# Replacements in a minibinder against a transglycosylase

The target was a transglycosylase from Ruminococcaceae bacterium BL-4.

Target sequence: MNVKIPKEQSLKITCAFCKKDFYTNEIRLKTRMHTCGIEDTYYCCPRCGKEYLVCQTNSEIRELMSERESLKGYANQTDIKNYNRFKTVDAEIKRQMKELNHKG

Starting binder: MSEDRREFIQEYIKEQARPQLKELAEKSRNTEAREALRMLEQNRISPEAALIFVHNLIQQGGYEADGDFAIFQ

Modelled complex:
């Protein structure tokens, strides 16, 4: 047992493709950028390499995330304009993530 | 990927996993989902571990509380 144990516990998973078992502590999220600006976050079965998509972001979402981060220090301050802007940006990221990732 | 973006993605993953685990634990009375939910709430498993696990339960079980689940929509 020389694998890293990244968290408190690990769970057993059966890969839907190769039917072999692995544990969640063997998994590391990876990213891949497409030329269209979509960035995938995914993992691979450590037994067969099958890729499983976790979520996607696009350029607008990532720009909003940067704006959200720049506002983070003001979220609980007396500057109500920046607090309201933080909430608006946060809600918009969530809306766009849902639209991109739920295909609805 | 920046560390701030990674943290947002992990929180997003947690919020996708939690309701699916809760649905399996309550409506389907799945004991493994109940325990995984408890571990997630106690930060004993990562958000990604919880999401992978719940999707694996859905896929393996052939079960559904409200029909088909998409894997990582």
């Amino acid at each position: 047992m020389n694998v890293k144990i990244p968290k408190e516990q690990s769970l057993k998973i059966t890969c839907a493709f190769c039917k072999k078992d692995f544990y969640t502590n063997e998994i590391r999220l990876k990213t891949r950028m497409h030329t269209c600006g979509i960035e995938d976050t995914y993992y691979c079965c450590p037994r067969c390499g099958k890729e499983y998509l976790v979520c996607q972001t696009n350029s607008e979402i990532r720009e909003l995330m940067s704006e959200r981060e720049s506002l983070k220090g003001y979220a609980n301050q007396t500057d109500i304009k920046n607090y309201n802007r933080f909430k608006t940006v946060d809600a918009e990221i969530k809306r766009q993530m849902k639209e991109l990732n739920h295909k609805g | 990927m920046s560390e701030d973006r990674r943290e947002f993605i992990q929180e997003y993953i947690k919020e996708q996993a939690r309701p699916q685990l809760k649905e399996l634990a309550e409506k389907s009375r799945n004991t493994e989902a109940r325990e995984a939910l408890r571990m997630l709430e106690q930060n004993r498993i990562s958000p990604e571990a919880a999401l992978i696990f719940v999707h694996n339960l859905i896929q393996q079980g052939g079960y559904e509380a409200d029909g088909d689940f998409a894997i990582f929509q």

Every structure and binding outcome here came from prediction rather than measurement.

## Y12F, F53Y and Q60N

The mutant Y12F/F53Y/Q60N left computed binding about level, so the starting design remained the current lead. Binder Phe12 kept target Met97 and exchanged Cys55 for Asn101, while binder Tyr53 still covered target Leu11 and Ile13. Shortening binder Gln60 removed an apparently dispensable hydrogen bond to target Thr14.

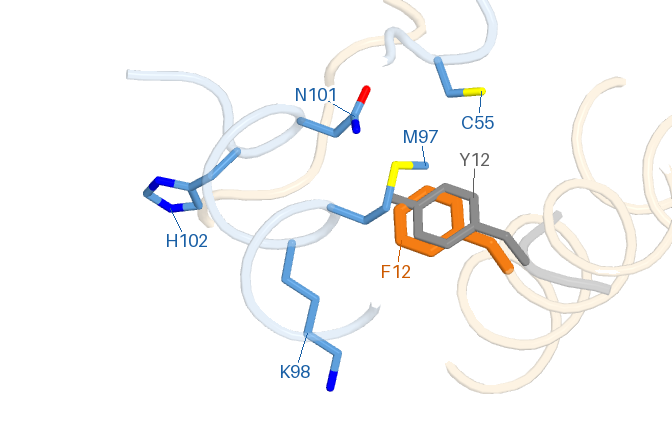
Y12F near target Cys55, Met97 and Asn101, with the old side chain gray, the new one orange and target residues blue. In every panel, a dashed line is a polar contact in that particular model; a bond that most other predictions lack is treated as absent in the text.

## E7D, Q60K and Q73R

Together, E7D, Q60K and Q73R were predicted to be harmless. None of the new side chains held a steady target contact, and binder position 60 again gave up its hydrogen bond without evident cost.

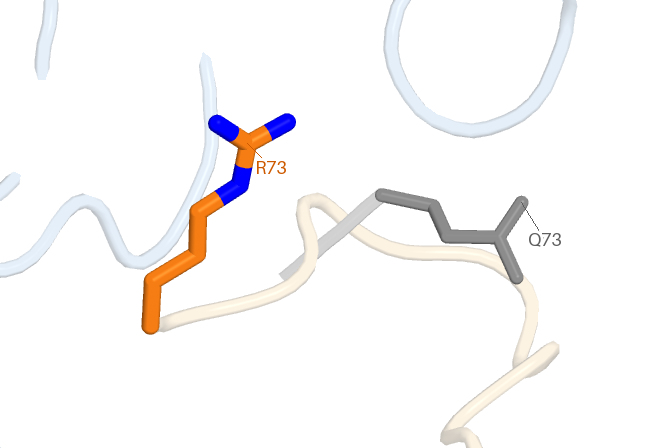
Q73R, with the old binder overlaid on the new pose and no target residue close enough to draw.

## Y12F, M39L and Q59F

Computed binding hardly changed with Y12F, M39L and Q59F. In a shifted pose, binder Phe12 lay against target Met97, Lys98 and Asn101, and binder Phe59 against target Ala16. Binder position 39 traded target Leu11 for Gln9. The added contacts brought no net advantage.

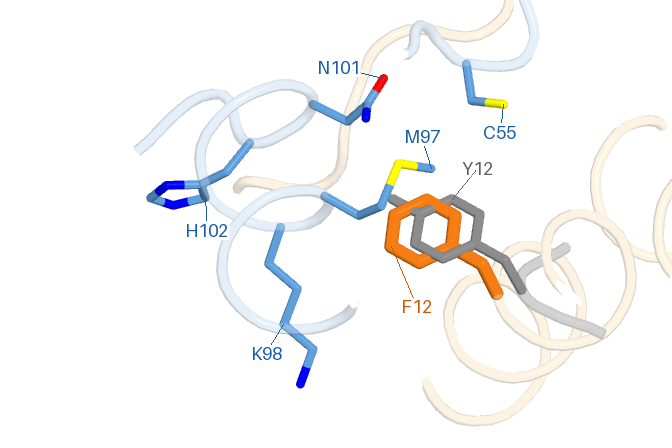
Y12F beside target Cys55, Met97, Lys98 and Asn101.

## E7Q, M39Y and N56M

The combination E7Q/M39Y/N56M was predicted to weaken binding. Binder Asn56 had hydrogen-bonded to the backbone of target Thr14, a bond methionine did not preserve. That loss was a plausible cause, although the pose also moved and binder Tyr39 met target Gln9 instead of the nonpolar Leu11.

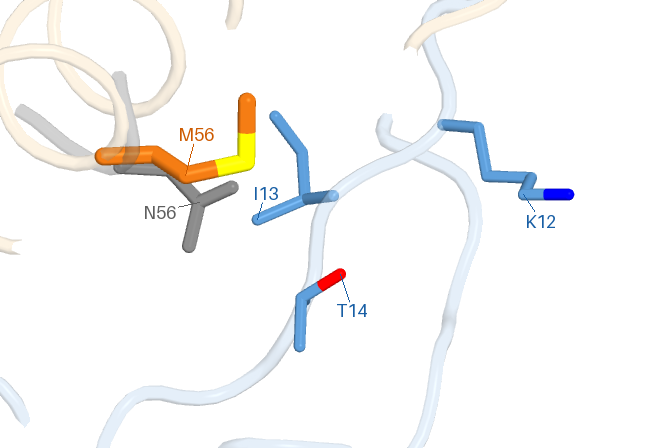
N56M with target Lys12, Ile13 and Thr14.

## Y12A, R44L and F72W

Computed binding went down with Y12A, R44L and F72W. As the binder shifted, its position 12 lost target Cys55 and Met97, and its position 72 lost target Leu53 and Val54. Binder Leu44 retained the backbone hydrogen bond to target Gln9, leaving lost hydrophobic packing the likelier explanation.

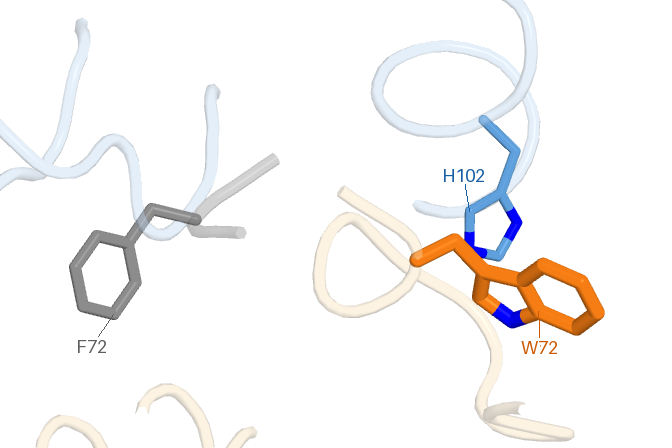
F72W near target His102, with the old binder overlaid on the new pose.

## F8K, I13P and F53Y

The mutant F8K/I13P/F53Y was predicted to be very harmful. Binder Phe8 had rested against target Met65, Arg68 and Ile93, and lysine kept none of these contacts in the altered pose. Binder Pro13 lost target Val54 and may also have distorted the first helix, since proline lacks a backbone amide hydrogen.

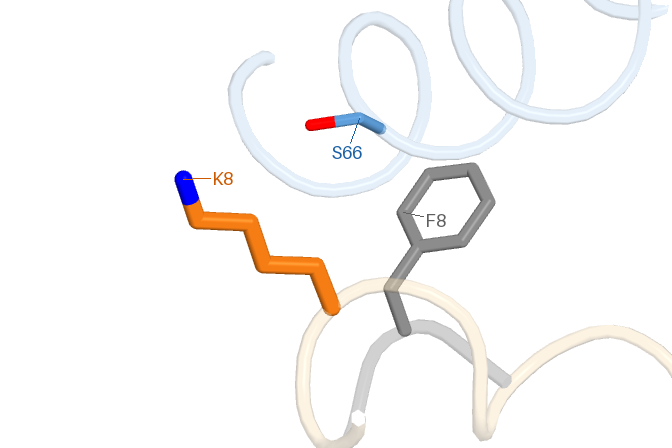
F8K near target Ser66, with the old binder superimposed on the new pose.

## D4S, E48L and A70K

The replacements D4S, E48L and A70K were predicted to strengthen binding. Binder Ser4 stayed against target Glu69 without aspartate's like charge. Binder Leu48 offered target Leu29 a nonpolar partner, and binder Lys70 reached target Gly104. Any of these could have contributed, and all three were carried forward in the current lead.

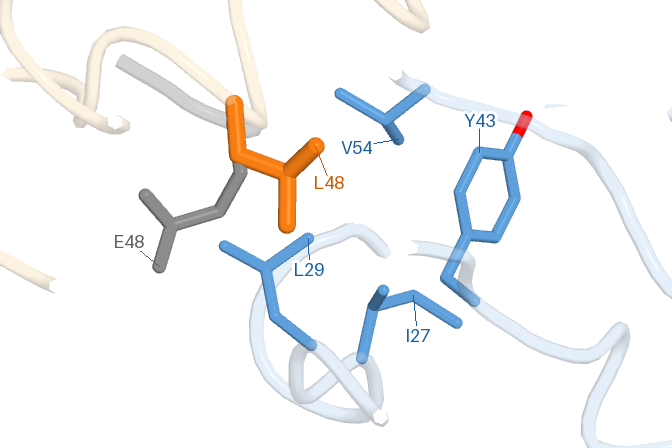
E48L among target Ile27, Leu29, Tyr43 and Val54.

## Y12F, R44K and A49S

Adding Y12F, R44K and A49S lowered computed binding. Binder Lys44 lost the hydrogen bonds arginine had made with target Gln9, while binder Ser49 gained one to target Thr24. Because Y12F had been tolerated earlier, the other two replacements were the likelier causes.

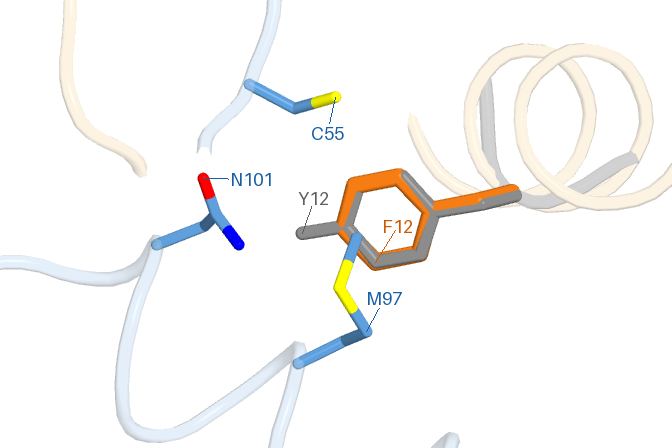
Y12F with target Cys55, Met97 and Asn101.

## R5K, S46K and A49H

Computed binding fell sharply with R5K, S46K and A49H. Binder Lys5 preserved the salt bridge to target Glu39, but binder Lys46 lost serine's hydrogen bonds to target Glu8. Binder His49 hydrogen-bonded to target Thr24, yet its bulk may have disturbed the neighboring binder loop.

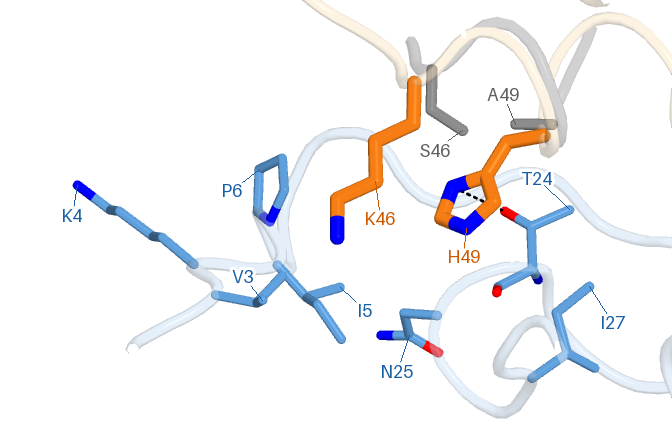
A49H and S46K near target Pro6, Thr24, Asn25 and Ile27.

## A49R, F53W and I71Y

The mutant A49R/F53W/I71Y was predicted to be harmful. Binder Arg49 formed a salt bridge with target Glu8, but the pose changed: binder Arg44 and Ile45 left target Gln9, and binder Trp53 lost target Ile13. The larger side chains may have pushed these surfaces apart.

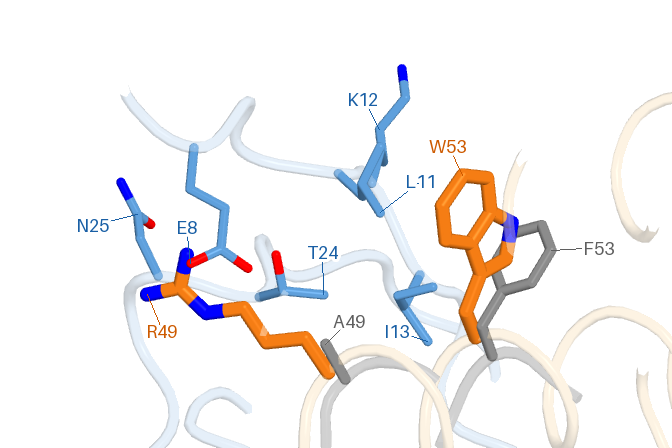
A49R and F53W with target Glu8, Leu11, Ile13 and Thr24.

## E7D, S46D and A49I

Together, E7D, S46D and A49I were predicted to weaken binding greatly. Binder Asp7 lost the current lead's salt bridge to target Lys72, and the binder loop lost hydrogen bonds to target Glu8 and Gln9. Repulsion between binder Asp46 and target Glu8, or crowding by binder Ile49, could have dislodged that loop.

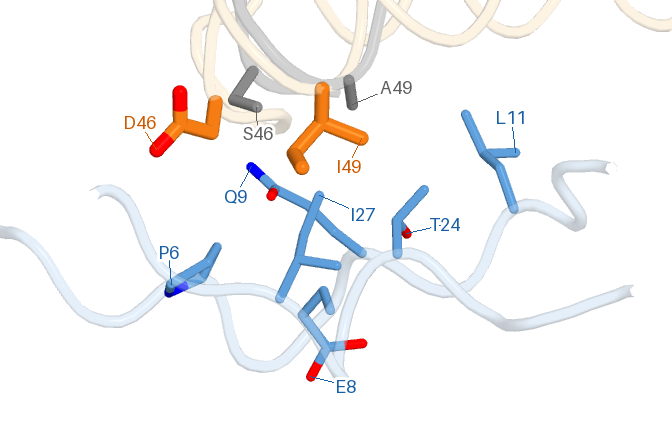
A49I and S46D near target Glu8, Gln9 and Thr24.

## M39K, Q60N and I71M

The replacements M39K, Q60N and I71M were predicted to be harmless but were not retained. Binder Lys39 hydrogen-bonded to target Gln9 as binder Arg44 lost a bond there, perhaps an even exchange. Binder Asn60 bonded to the backbone of target Thr14, and binder Met71 made no lasting contact.

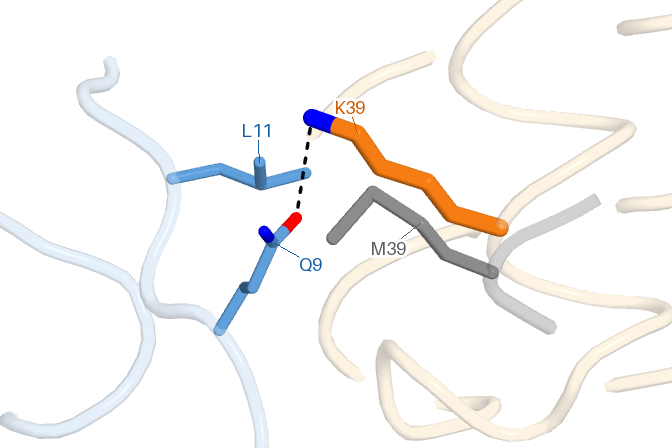
M39K beside target Gln9 and Leu11.

## S4F, I13E and I71D

Computed binding held roughly steady with S4F, I13E and I71D. Binder Phe4 spread across target Met65, Ser66 and Glu69, whereas binder Glu13 only grazed target Val54, against which isoleucine had packed. Gains and losses may have cancelled, and the current lead stood.

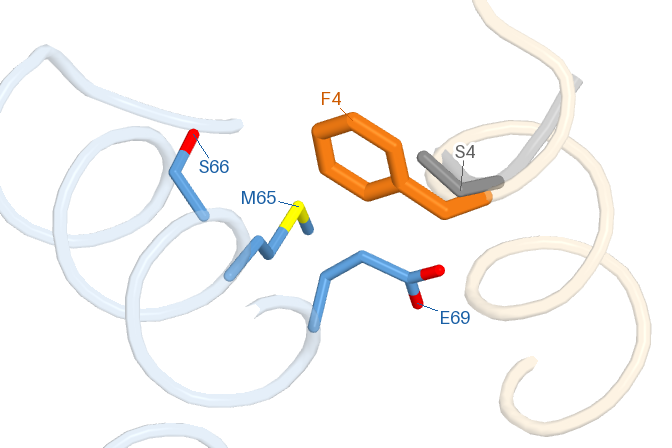
S4F against target Met65, Ser66 and Glu69.

## L48R, F53Y and F72H

With L48R, F53Y and F72H, computed binding dropped steeply. Binder Arg48 gained a salt bridge to target Glu8 and hydrogen bonds to the target backbone at Thr24 and Ile27. However, the binder moved, and its Glu7 lost target Lys72. Placing a charge beside the nonpolar target Leu29 may have cost more than the new bonds returned.

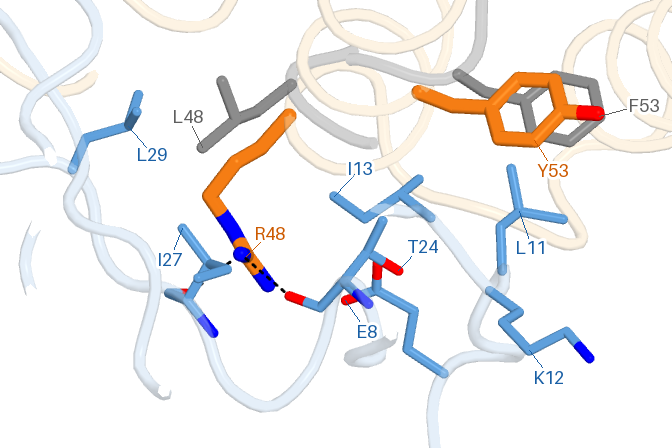
L48R and F53Y with target Glu8, Leu11, Ile13, Thr24, Ile27 and Leu29.

## R5L, E15L and F72S

The mutant R5L/E15L/F72S was predicted to weaken binding. Binder Leu5 still touched target Met65 but could not replace arginine's salt bridge to target Glu39, a likely cost. Binder Ser72 also lost a marginal contact with target Leu53.

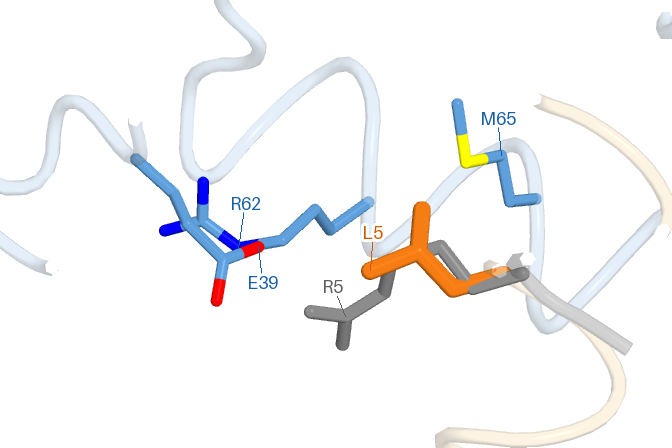
R5L near target Glu39, Arg62 and Met65.

## F8V, F53A and D68N

Combining F8V, F53A and D68N was predicted to be harmless, and the current lead was kept. Binder Val8 held target Met65 and Arg68 but not Ile93, while binder Ala53 scarcely reached target Leu11 and Ile13. New contacts elsewhere, including binder Ile52 with target Phe22, may have compensated.

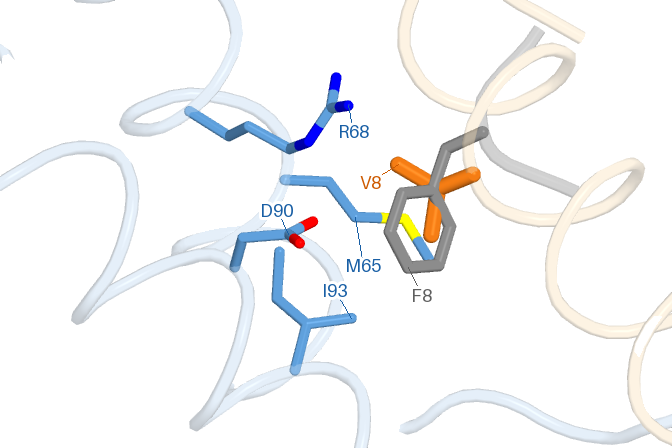
F8V with target Met65, Arg68 and Ile93.

## L48I, A49Q and I52F

The set L48I/A49Q/I52F was predicted to be severely harmful. Binder Ile48 kept target Leu29, binder Gln49 added hydrogen bonds to target Gln9 and Thr24, and binder Phe52 exchanged target Ile13 for Val54. These contacts did not explain so large a decline, though crowding at binder positions 49 and 52 was possible.

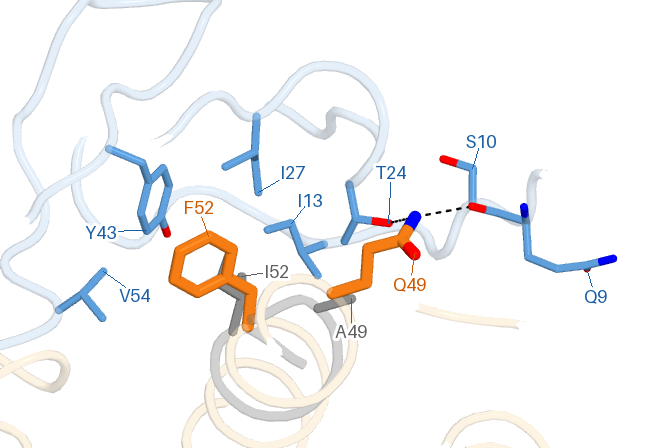
I52F and A49Q among target Gln9, Ile13, Thr24, Tyr43 and Val54.

## F8L, F53I and Q59E

Computed binding went down with F8L, F53I and Q59E. Binder Leu8 lost target Ile93, and binder Ile53 lost target Ile13. Similar losses had been tolerated with valine and alanine, so they were an incomplete explanation. The charge of binder Glu59 against target Ala16 may have mattered.

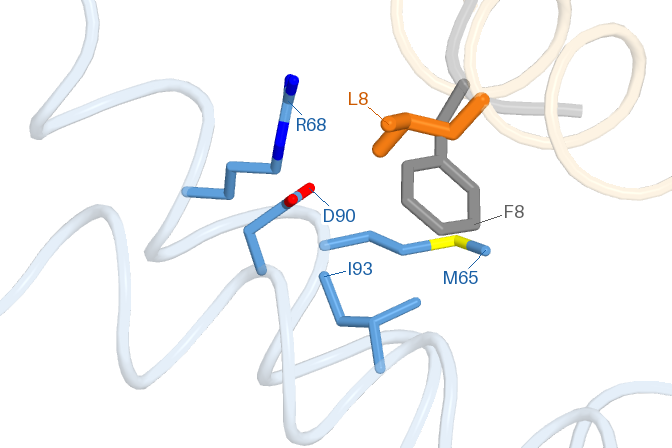
F8L beside target Met65, Arg68 and Ile93.

## R6E, I52A and I71M

The replacements R6E, I52A and I71M were predicted to be helpful and were retained. Binder Ala52 kept target Tyr43 but released Ile13 and Ile27. Meanwhile, binder Leu48 gained target Ile27, and binder Gln10 and Ile13 gained target Leu29. The smaller alanine may have let its neighbors settle closer. Binder Glu6 only brushed the target and Met71 had no stable contact, but neither could be excluded as a contributor.

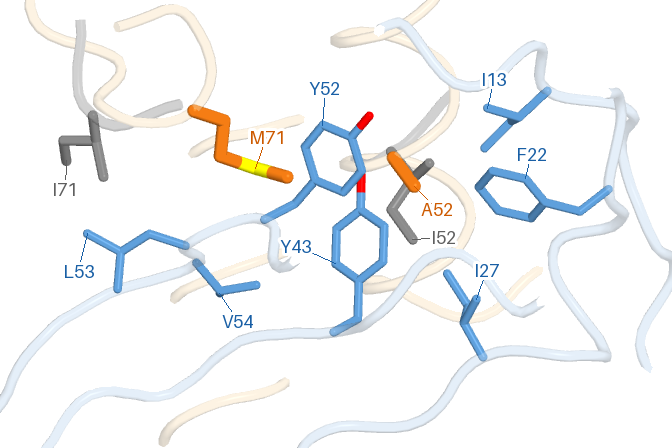
I52A and I71M with target Ile13, Ile27, Tyr43 and Tyr52.

## What the target wants from a binder

The best design by predicted binding carried D4S, R6E, E48L, I52A, A70K and I71M.

Final binder: MSESREEFIQEYIKEQARPQLKELAEKSRNTEAREALRMLEQNRISPLAALAFVHNLIQQGGYEADGDFKMFQ

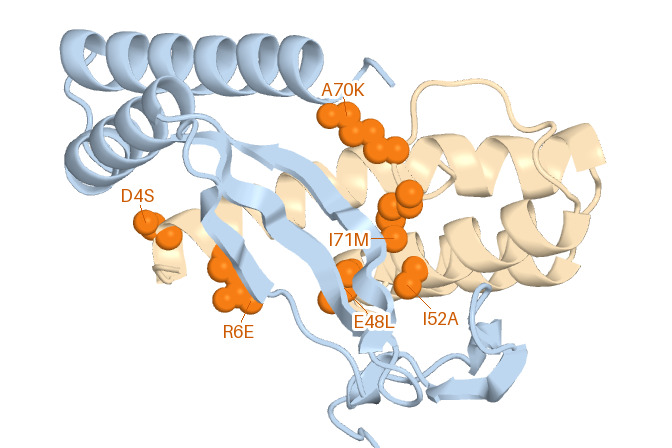
The final complex, with the target pale blue, the binder pale orange and side chains differing from the start as orange spheres.

Because replacements always came in threes, preferences at single positions remained inferences. On the binder's first helix, the predictions favored an uncharged residue 4 beside target Glu69, Arg5 paired with target Glu39, a nonpolar residue 8 against target Met65, and an aromatic residue 12 against target Met97.

In the binder loop, they favored Arg44 and Ser46, hydrogen-bonded to target Gln9 and Glu8. On the binder's third helix, they favored Leu48 against target Ile27 and Leu29, alanines at 49 and 52 facing target Thr24 and Tyr43, and Asn56 bonded to the backbone of target Thr14. Binder position 60 was permissive.

The predictions disfavored mutants with proline in the first helix, a charge at binder position 8, 46 or 48, or a replacement of binder Phe72. Most consistently, every mutant that enlarged binder Ala49 lowered computed binding, even when it added a hydrogen bond or salt bridge.